# Side-chain changes in a minibinder against carbamoyl-phosphate synthetase

The target was the oligomerization domain of the carbamoyl-phosphate synthetase large chain from Rhodobacterales.

Target sequence: MARSRLDRDLDRALLDQDQRRRVEETLGDMPRDALSALVGYGLHDSDIARYHGLPRQLVTELRELWQIPPNP

Starting binder sequence: SRKFRRFQRFVRRLNRRQRRFVRRNLLAAILVAAAVDAGESVDEAVEAAALRFSSPRRRRRFVREFRRNLKRPFRRFRREIRND

Co-folded model of the target and the binder:
């Protein structure tokens, strides 16, 4: 079974299985693209955490992992 | 942010059923708003947002439900952006 790039990224972020499931449920099958679009639309990490039910620290870690610049 | 605040105002103008649909599909609704803000038609924006689903069946269901609940409000949203 080939591991996806997403799986490798989440391994680097040290996400456990519950956190991975939460990411997939909230951000979908392409969570990097989804997160990039949310940031591009002007949401801060706190907004994303609040509206999507993710811990703020997890949102920040994923955004930094994928090198998405934050909003000012 | 300015864009997100505009989206929030738009959501407040929806009826209860429409707001419930947005809350249950918040990511997709924001993706549609972002695409509309970038100049896409509502139909184009909905199809693009549906790509977040890996299943073609889930994509078709999402597109159908979105059109049923939010197409007219989002067309108005697009007109307001264009008239700004």
């Amino acid at each position: 079974m080939a591991r996806s790039r997403l799986d490798r990224d989440l391994d680097r972020a040290l996400l456990d299985q519950d956190q991975r499931r939460r990411v997939e449920e909230t951000l979908g099958d392409m969570p990097r693209d989804a997160l990039s679009a949310l940031v591009g639309y002007g949401l801060h990490d706190s907004d994303i955490a609040r509206y999507h039910g993710l811990p703020r620290q997890l949102v920040t870690e994923l955004r930094e992992l994928w090198q998405i610049p934050p909003n000012p | 942010s300015r864009k997100f605040r505009r989206f929030q105002r738009f959501v407040r103008r929806l009826n209860r059923r429409q707001r419930r649909f947005v809350r249950r599909n918040l990511l997709a609704a924001i993706l549609v708003a972002a695409a509309v803000d970038a100049g896409e038609s509502v139909d184009e924006a909905v199809e693009a947002a549906a790509l977040r689903f890996s299943s073609p069946r889930r994509r078709r269901r999402f597109v159908r439900e979105f059109r049923r609940n939010l197409k007219r409000p989002f067309r108005r949203f697009r007109r307001e952006i264009r008239n700004d």

All structures and binding effects described here were computed and would need confirmation by experiment.

## Round 1: I30M

Ile30, in binder helix 3, lay against target Leu38 and Tyr41 and was changed to methionine. Binding after I30M was predicted to be about the same. The variant could not be placed reliably on the target, leaving the methionine's contacts unknown, and the starting design was retained.

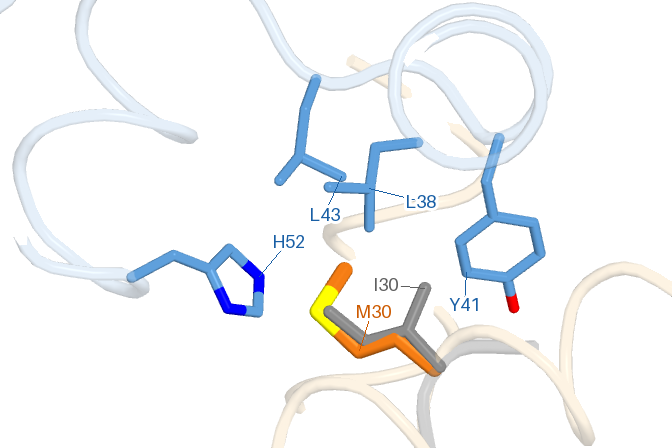
I30M is shown with the old side chain in gray, the new one in orange, and target Leu38, Tyr41, Leu43 and His52 in blue. Only one of the repeated predictions is pictured each time, with dashes for its possible hydrogen bonds; the text counts only contacts that most of the models share.

## Round 2: R52F

Arg52, in binder helix 4, only grazed the target loop of Gly28, Asp29 and Met30. With R52F, the modelled interaction was essentially undisturbed, and the change was not kept. Phenylalanine packed against target Met30, Asp33 and Ala34, but binder Leu26 left target His52, and binder Ser54 lost its backbone hydrogen bond to target Asp29. Gains and losses may have cancelled.

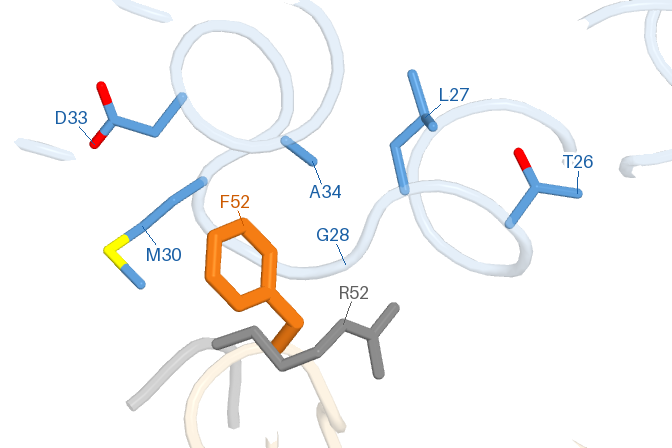
R52F is shown near target Gly28, Met30, Asp33 and Ala34.

## Round 3: R52K

The same loosely engaged Arg52 became lysine, preserving its charge. When R52K was introduced, the predicted complex was scarcely different, so arginine stayed. Lysine merely brushed target Asp29, and binder Leu26 again lost target His52. Neither cation appeared to contribute much here.

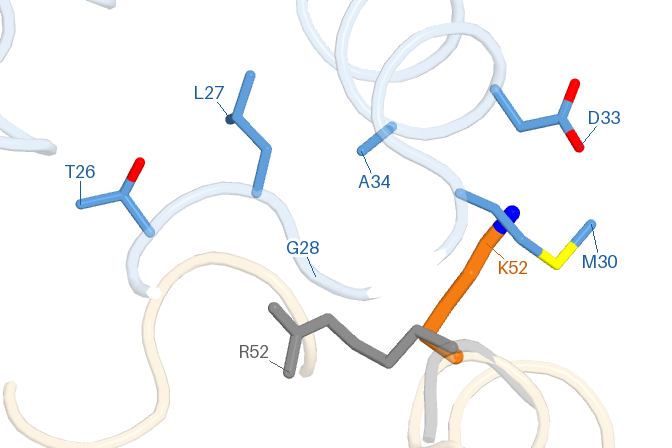
R52K is shown near target Gly28, Met30, Asp33 and Ala34.

## Round 4: K3D, L26N and L31A

Lys3, in binder helix 1, rested on target Tyr41. In helix 3, Leu26 met target Tyr51 and His52, while Leu31 skimmed target Ala37. Binding after K3D, L26N and L31A was predicted to be weaker, and the set was discarded. No dependable binding geometry emerged. Each change removed nonpolar surface, a plausible cost, but none could be blamed individually.

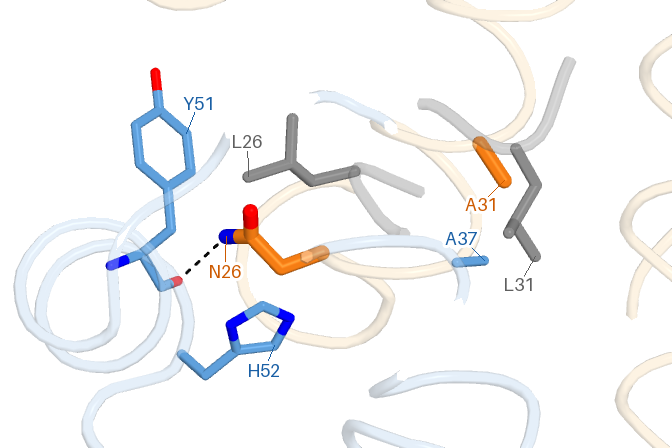
L26N and L31A are shown with target Ala37, Tyr51 and His52.

## Round 5: L26P, I30M and S54K

Binder Leu26 touched target Tyr51 and His52, binder Ile30 touched target Leu38 and Tyr41, and Ser54, in a binder loop, hydrogen-bonded to target Asp29. Due to L26P, I30M and S54K together, the predicted interaction was reinforced, and this became the best design so far.

Pro26 kept the contact with Tyr51, while binder Met30 spread across target Leu38, Tyr41, Leu43, Tyr51 and His52. Lys54 lay against Asp29 and formed a salt bridge with target Glu24, and binder Phe4 gained contact with target Asp47. Flexible methionine plausibly suited this largely hydrophobic patch, but I30M alone had made little difference, so the gain presumably required at least one accompanying change.

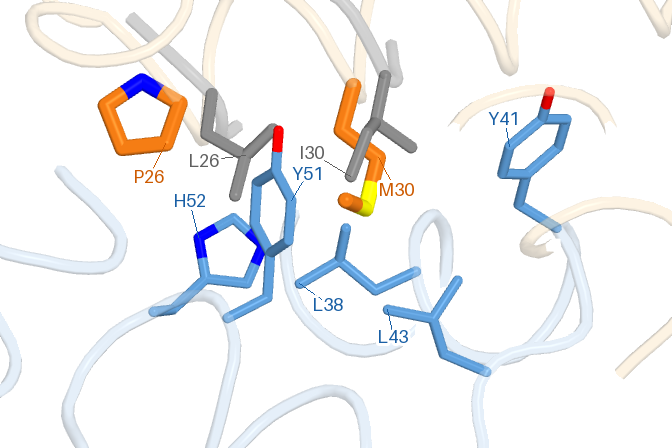
I30M and L26P are shown with target Leu38, Tyr41, Leu43, Tyr51 and His52.

## Round 6: R52F

Binder Arg52, now hydrogen-bonded to the backbone of target Glu25, was again replaced by phenylalanine. When R52F was introduced, the modelled complex was tighter, and the change was carried forward. The ring covered target Met30, Asp33 and Ala34 as in round 2, but this time no contacts were lost elsewhere. That difference may explain why the value of the same change depended on the surrounding sequence.

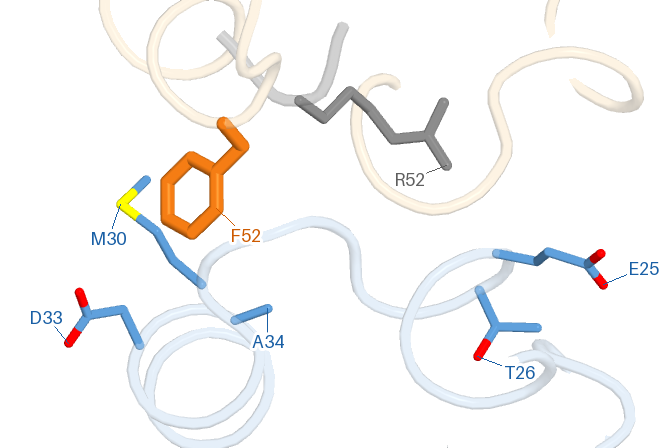
R52F is shown with target Glu25, Thr26, Met30, Asp33 and Ala34.

## Round 7: S1R

Ser1, at the binder's amino terminus, touched target Gly42 and hydrogen-bonded to its backbone. Binding after S1R was computed to be about the same, and serine was kept. Arginine reached target His44 and formed a salt bridge with Asp47, while binder Leu27 lost target His52. The new ion pair seemingly only compensated for the contacts surrendered.

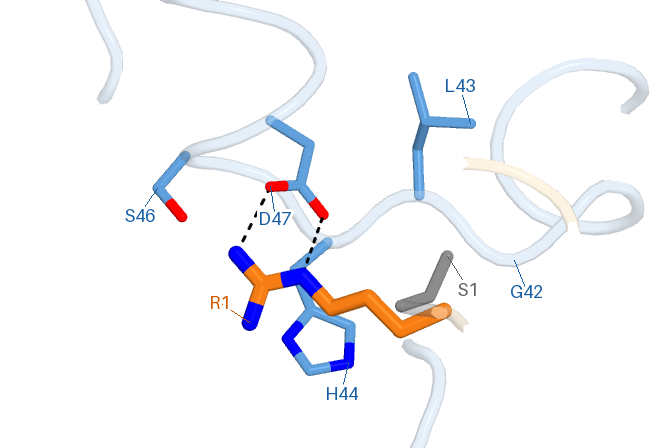
S1R is shown with target Gly42, His44 and Asp47.

## Round 8: F4Y

Phe4, in binder helix 1, sat against target Leu43, Asp47 and Tyr51. Due to F4Y, the computed interaction was reinforced, and tyrosine entered the best design so far. It touched the same residues, so its packing partners did not explain the gain. The added hydroxyl may have suited the polar surroundings of Asp47 while preserving the ring's fit.

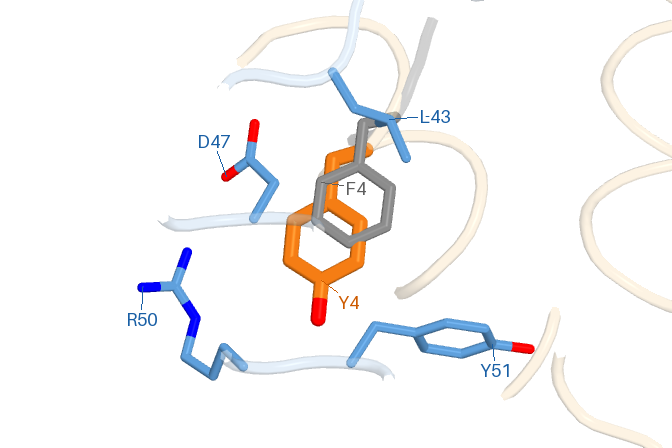
F4Y is shown with target Leu43, Asp47, Arg50 and Tyr51.

## Round 9: Y4W

Binder Tyr4, lying on target Leu43, Asp47 and Tyr51, was enlarged to tryptophan. When Y4W was introduced, the predicted complex was far weaker, and the change was rejected. Tryptophan kept those partners, but binder Ser1 lost its hydrogen bonds to Asp47 and settled against target Gly42. The bulkier ring may have displaced the neighbouring terminus.

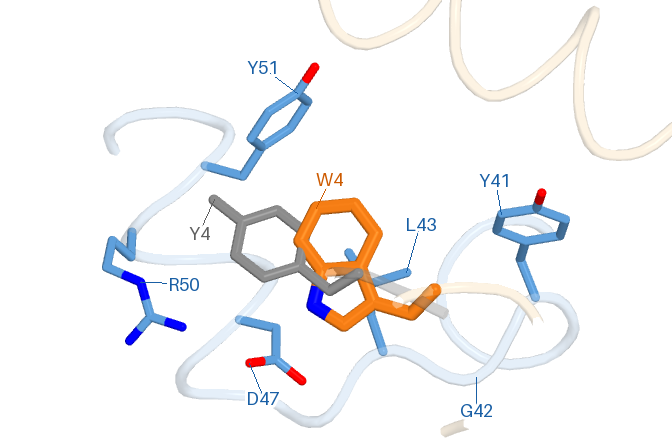
Y4W is shown with target Gly42, Leu43, Asp47 and Tyr51.

## Round 10: Y4K

Lysine next replaced binder Tyr4 on the same patch of target Leu43, Asp47 and Tyr51. Binding after Y4K was predicted to be far weaker, so tyrosine remained. The binder's position became uncertain. Although lysine could in principle pair with Asp47, a flexible charged chain was probably a poor substitute for a flat ring.

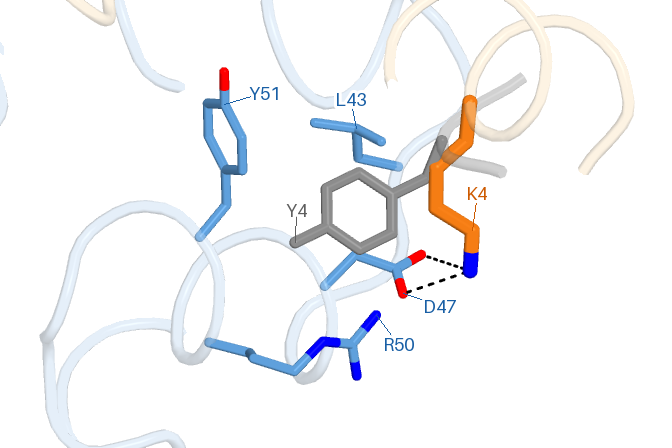
Y4K is shown with target Leu43, Asp47, Arg50 and Tyr51.

## Round 11: L27H

Leu27 of binder helix 3 nestled among the target's Leu27, Ala34, Leu38 and His52. Due to L27H, the modelled interaction was severely undermined, and leucine was retained. Histidine hydrogen-bonded to the backbone of target Thr26 and still touched target Leu27 and Ala34, but no longer Leu38 or His52. Binder Pro26 and Leu31 gained contacts, whereas binder Lys3, Met30 and Asp37 all lost target Tyr41. New hydrogen bonds apparently could not repay the disrupted hydrophobic packing.

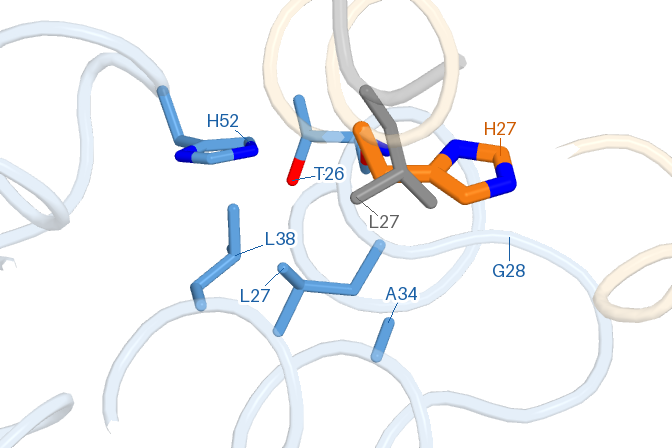
L27H is shown with target Thr26, Leu27, Ala34, Leu38 and His52.

## Round 12: L31R

Leu31, also in binder helix 3, made only glancing contact with target Ala37 and Leu38. When L31R was introduced, the computed complex was far weaker, and the change was dropped. No reliable arrangement was obtained. A long, charged side chain may have been hard to accommodate beside these nonpolar residues, or leucine may have supported the binder's own fold.

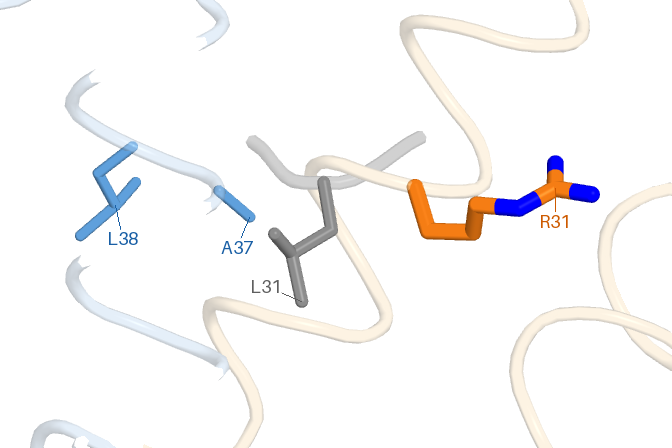
L31R is shown with target Ala37 and Leu38.

## Round 13: A33W

Ala33, in binder helix 3, lightly touched target Tyr41. Binding after A33W was predicted to be far weaker, and alanine stayed. The model gave no trustworthy contacts to inspect, but there was plausibly too little room for tryptophan where the helix approached Tyr41.

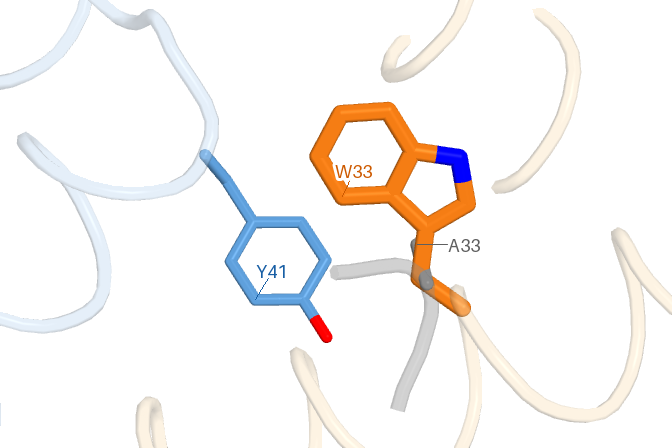
A33W is shown with target Tyr41.

## Round 14: F7W

Phe7, in binder helix 1, had initially touched target Tyr41 but now rested on Tyr51. Due to F7W, the predicted interaction was reinforced, and the variant became the best design so far. Tryptophan also lay on Tyr51. With no new partner to account for the gain, its broader ring may simply have covered that tyrosine better.

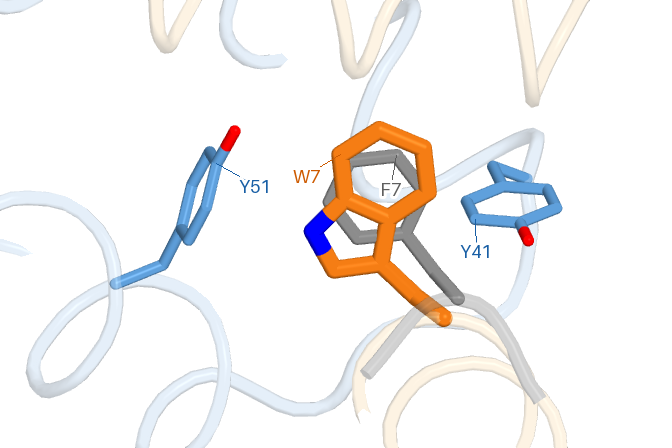
F7W is shown with target Tyr41 and Tyr51.

## Round 15: A48S

Ala48, in binder helix 4, had no persistent contact with the target. When A48S was introduced, the modelled complex was about as tight as before, and the change was not adopted. Serine likewise found no lasting partner, although binder Tyr4 lost contact with target Leu43. A small change outside the interface probably mattered little.

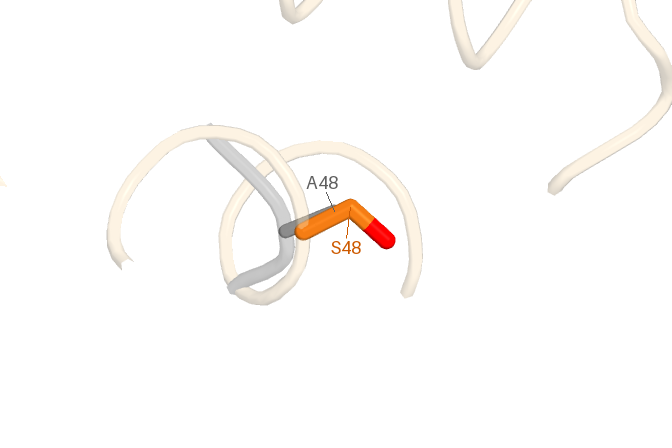
A48S is shown with no target residue close enough to be drawn.

## Round 16: L31V, A33K and F52Y

Binder Leu31 grazed target Ala37 and Leu38, binder Ala33 now sat against target Tyr41, and binder Phe52 covered target Met30, Asp33 and Ala34. Binding after L31V, A33K and F52Y was computed to be far weaker, and the set was rejected.

The binder shifted on the target. Lys33 still met Tyr41, but neither Val31 nor Tyr52 held a stable contact. Binder Trp7 and Pro26 found additional partners, while Ser1 lost target His44 and its backbone hydrogen bond to target Asp47, and binder Lys3 lost its bond to the Tyr41 backbone. This rearrangement was probably costly, but could not be assigned to any single change.

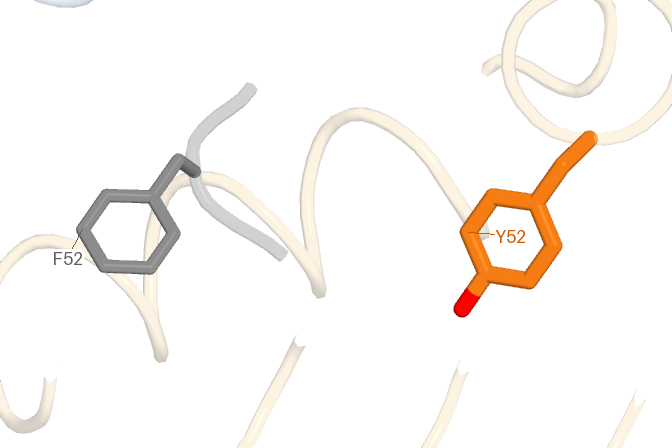
F52Y is shown with the old binder laid onto the new pose and no target residue close enough to be drawn.

## Round 17: L51F

Leu51, in binder helix 4, only just reached target Met30. Due to L51F, the computed interaction was undermined, and leucine was kept. Phenylalanine made fuller contact with that methionine, so the contacts did not explain the loss.

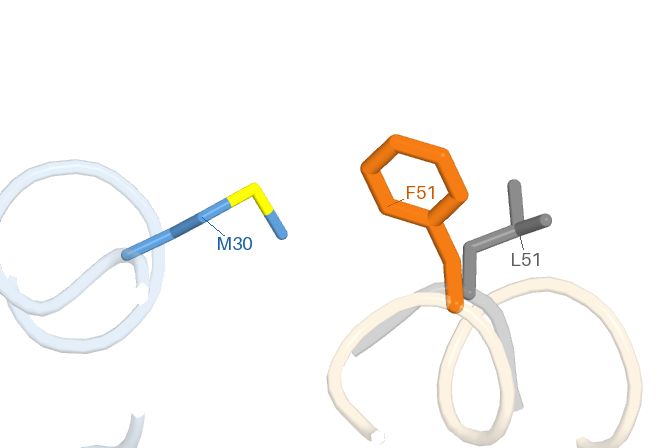
L51F is shown with target Met30.

## Round 18: S1Y, Y4N and P26F

Binder Ser1 touched target His44 and hydrogen-bonded to Asp47. Binder Tyr4 covered target Leu43, Asp47, Arg50 and Tyr51, and binder Pro26 met Tyr51 through packing and a backbone hydrogen bond. When S1Y, Y4N and P26F were introduced, the predicted complex was far weaker, and none was kept. No binding mode could be assigned with confidence. Removal of the ring at position 4 recalled round 10, although the added bulk at positions 1 and 26 could also have contributed.

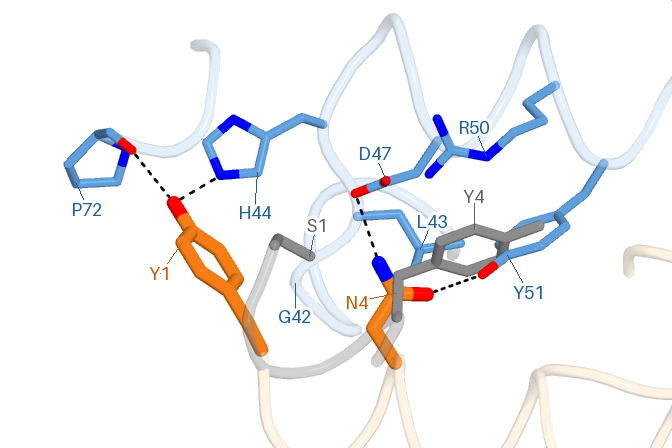
Y4N and S1Y are shown with target Leu43, His44, Asp47, Arg50 and Tyr51.

## The final design and what the predictions favored

The best design overall was that of round 14, carrying F4Y, F7W, L26P, I30M, R52F and S54K. It was predicted to bind far better than the starting design, with a confidently modelled interface.

Final binder sequence: SRKYRRWQRFVRRLNRRQRRFVRRNPLAAMLVAAAVDAGESVDEAVEAAALFFKSPRRRRRFVREFRRNLKRPFRRFRREIRND

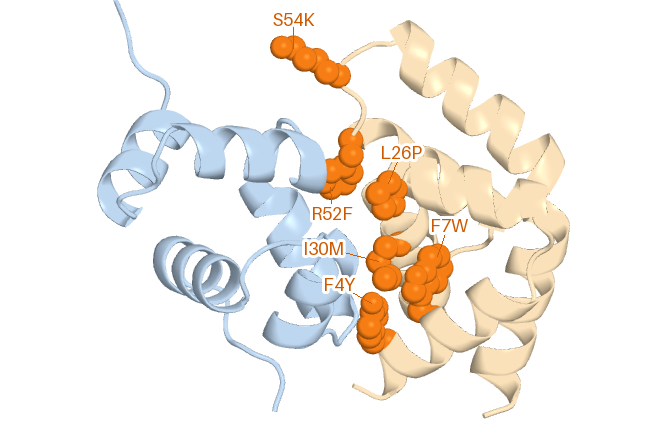
The final complex is shown with the target in pale blue, the binder in pale orange, and side chains differing from the start as orange spheres.

The predictions favored a largely nonpolar face on binder helix 3, set against target Leu38, Tyr41, Leu43 and Tyr51. Leucine at binder position 27 was much preferred to histidine. Proline at 26 and methionine at 30 were favored as a set with lysine at 54, which finally lay against target Asp29. Binder Lys3, Ala33, Ala34 and Asp37 surrounded target Tyr41.

Around this face, each aromatic position had its own preference: tyrosine at binder position 4 over target Leu43, Asp47, Arg50 and Tyr51, and tryptophan at 7 on Tyr51. Phenylalanine at 52 suited target Met30, Asp33 and Ala34, but helped only once the round 5 changes were present. Serine at position 1 supplied hydrogen bonds to target Asp47.

The predictions argued against tryptophan or lysine at binder position 4, arginine at 31, tryptophan at 33 and phenylalanine at 51. Light contact at the last three positions did not mean that a larger side chain would help, and new contacts were most promising when they left the existing ones intact.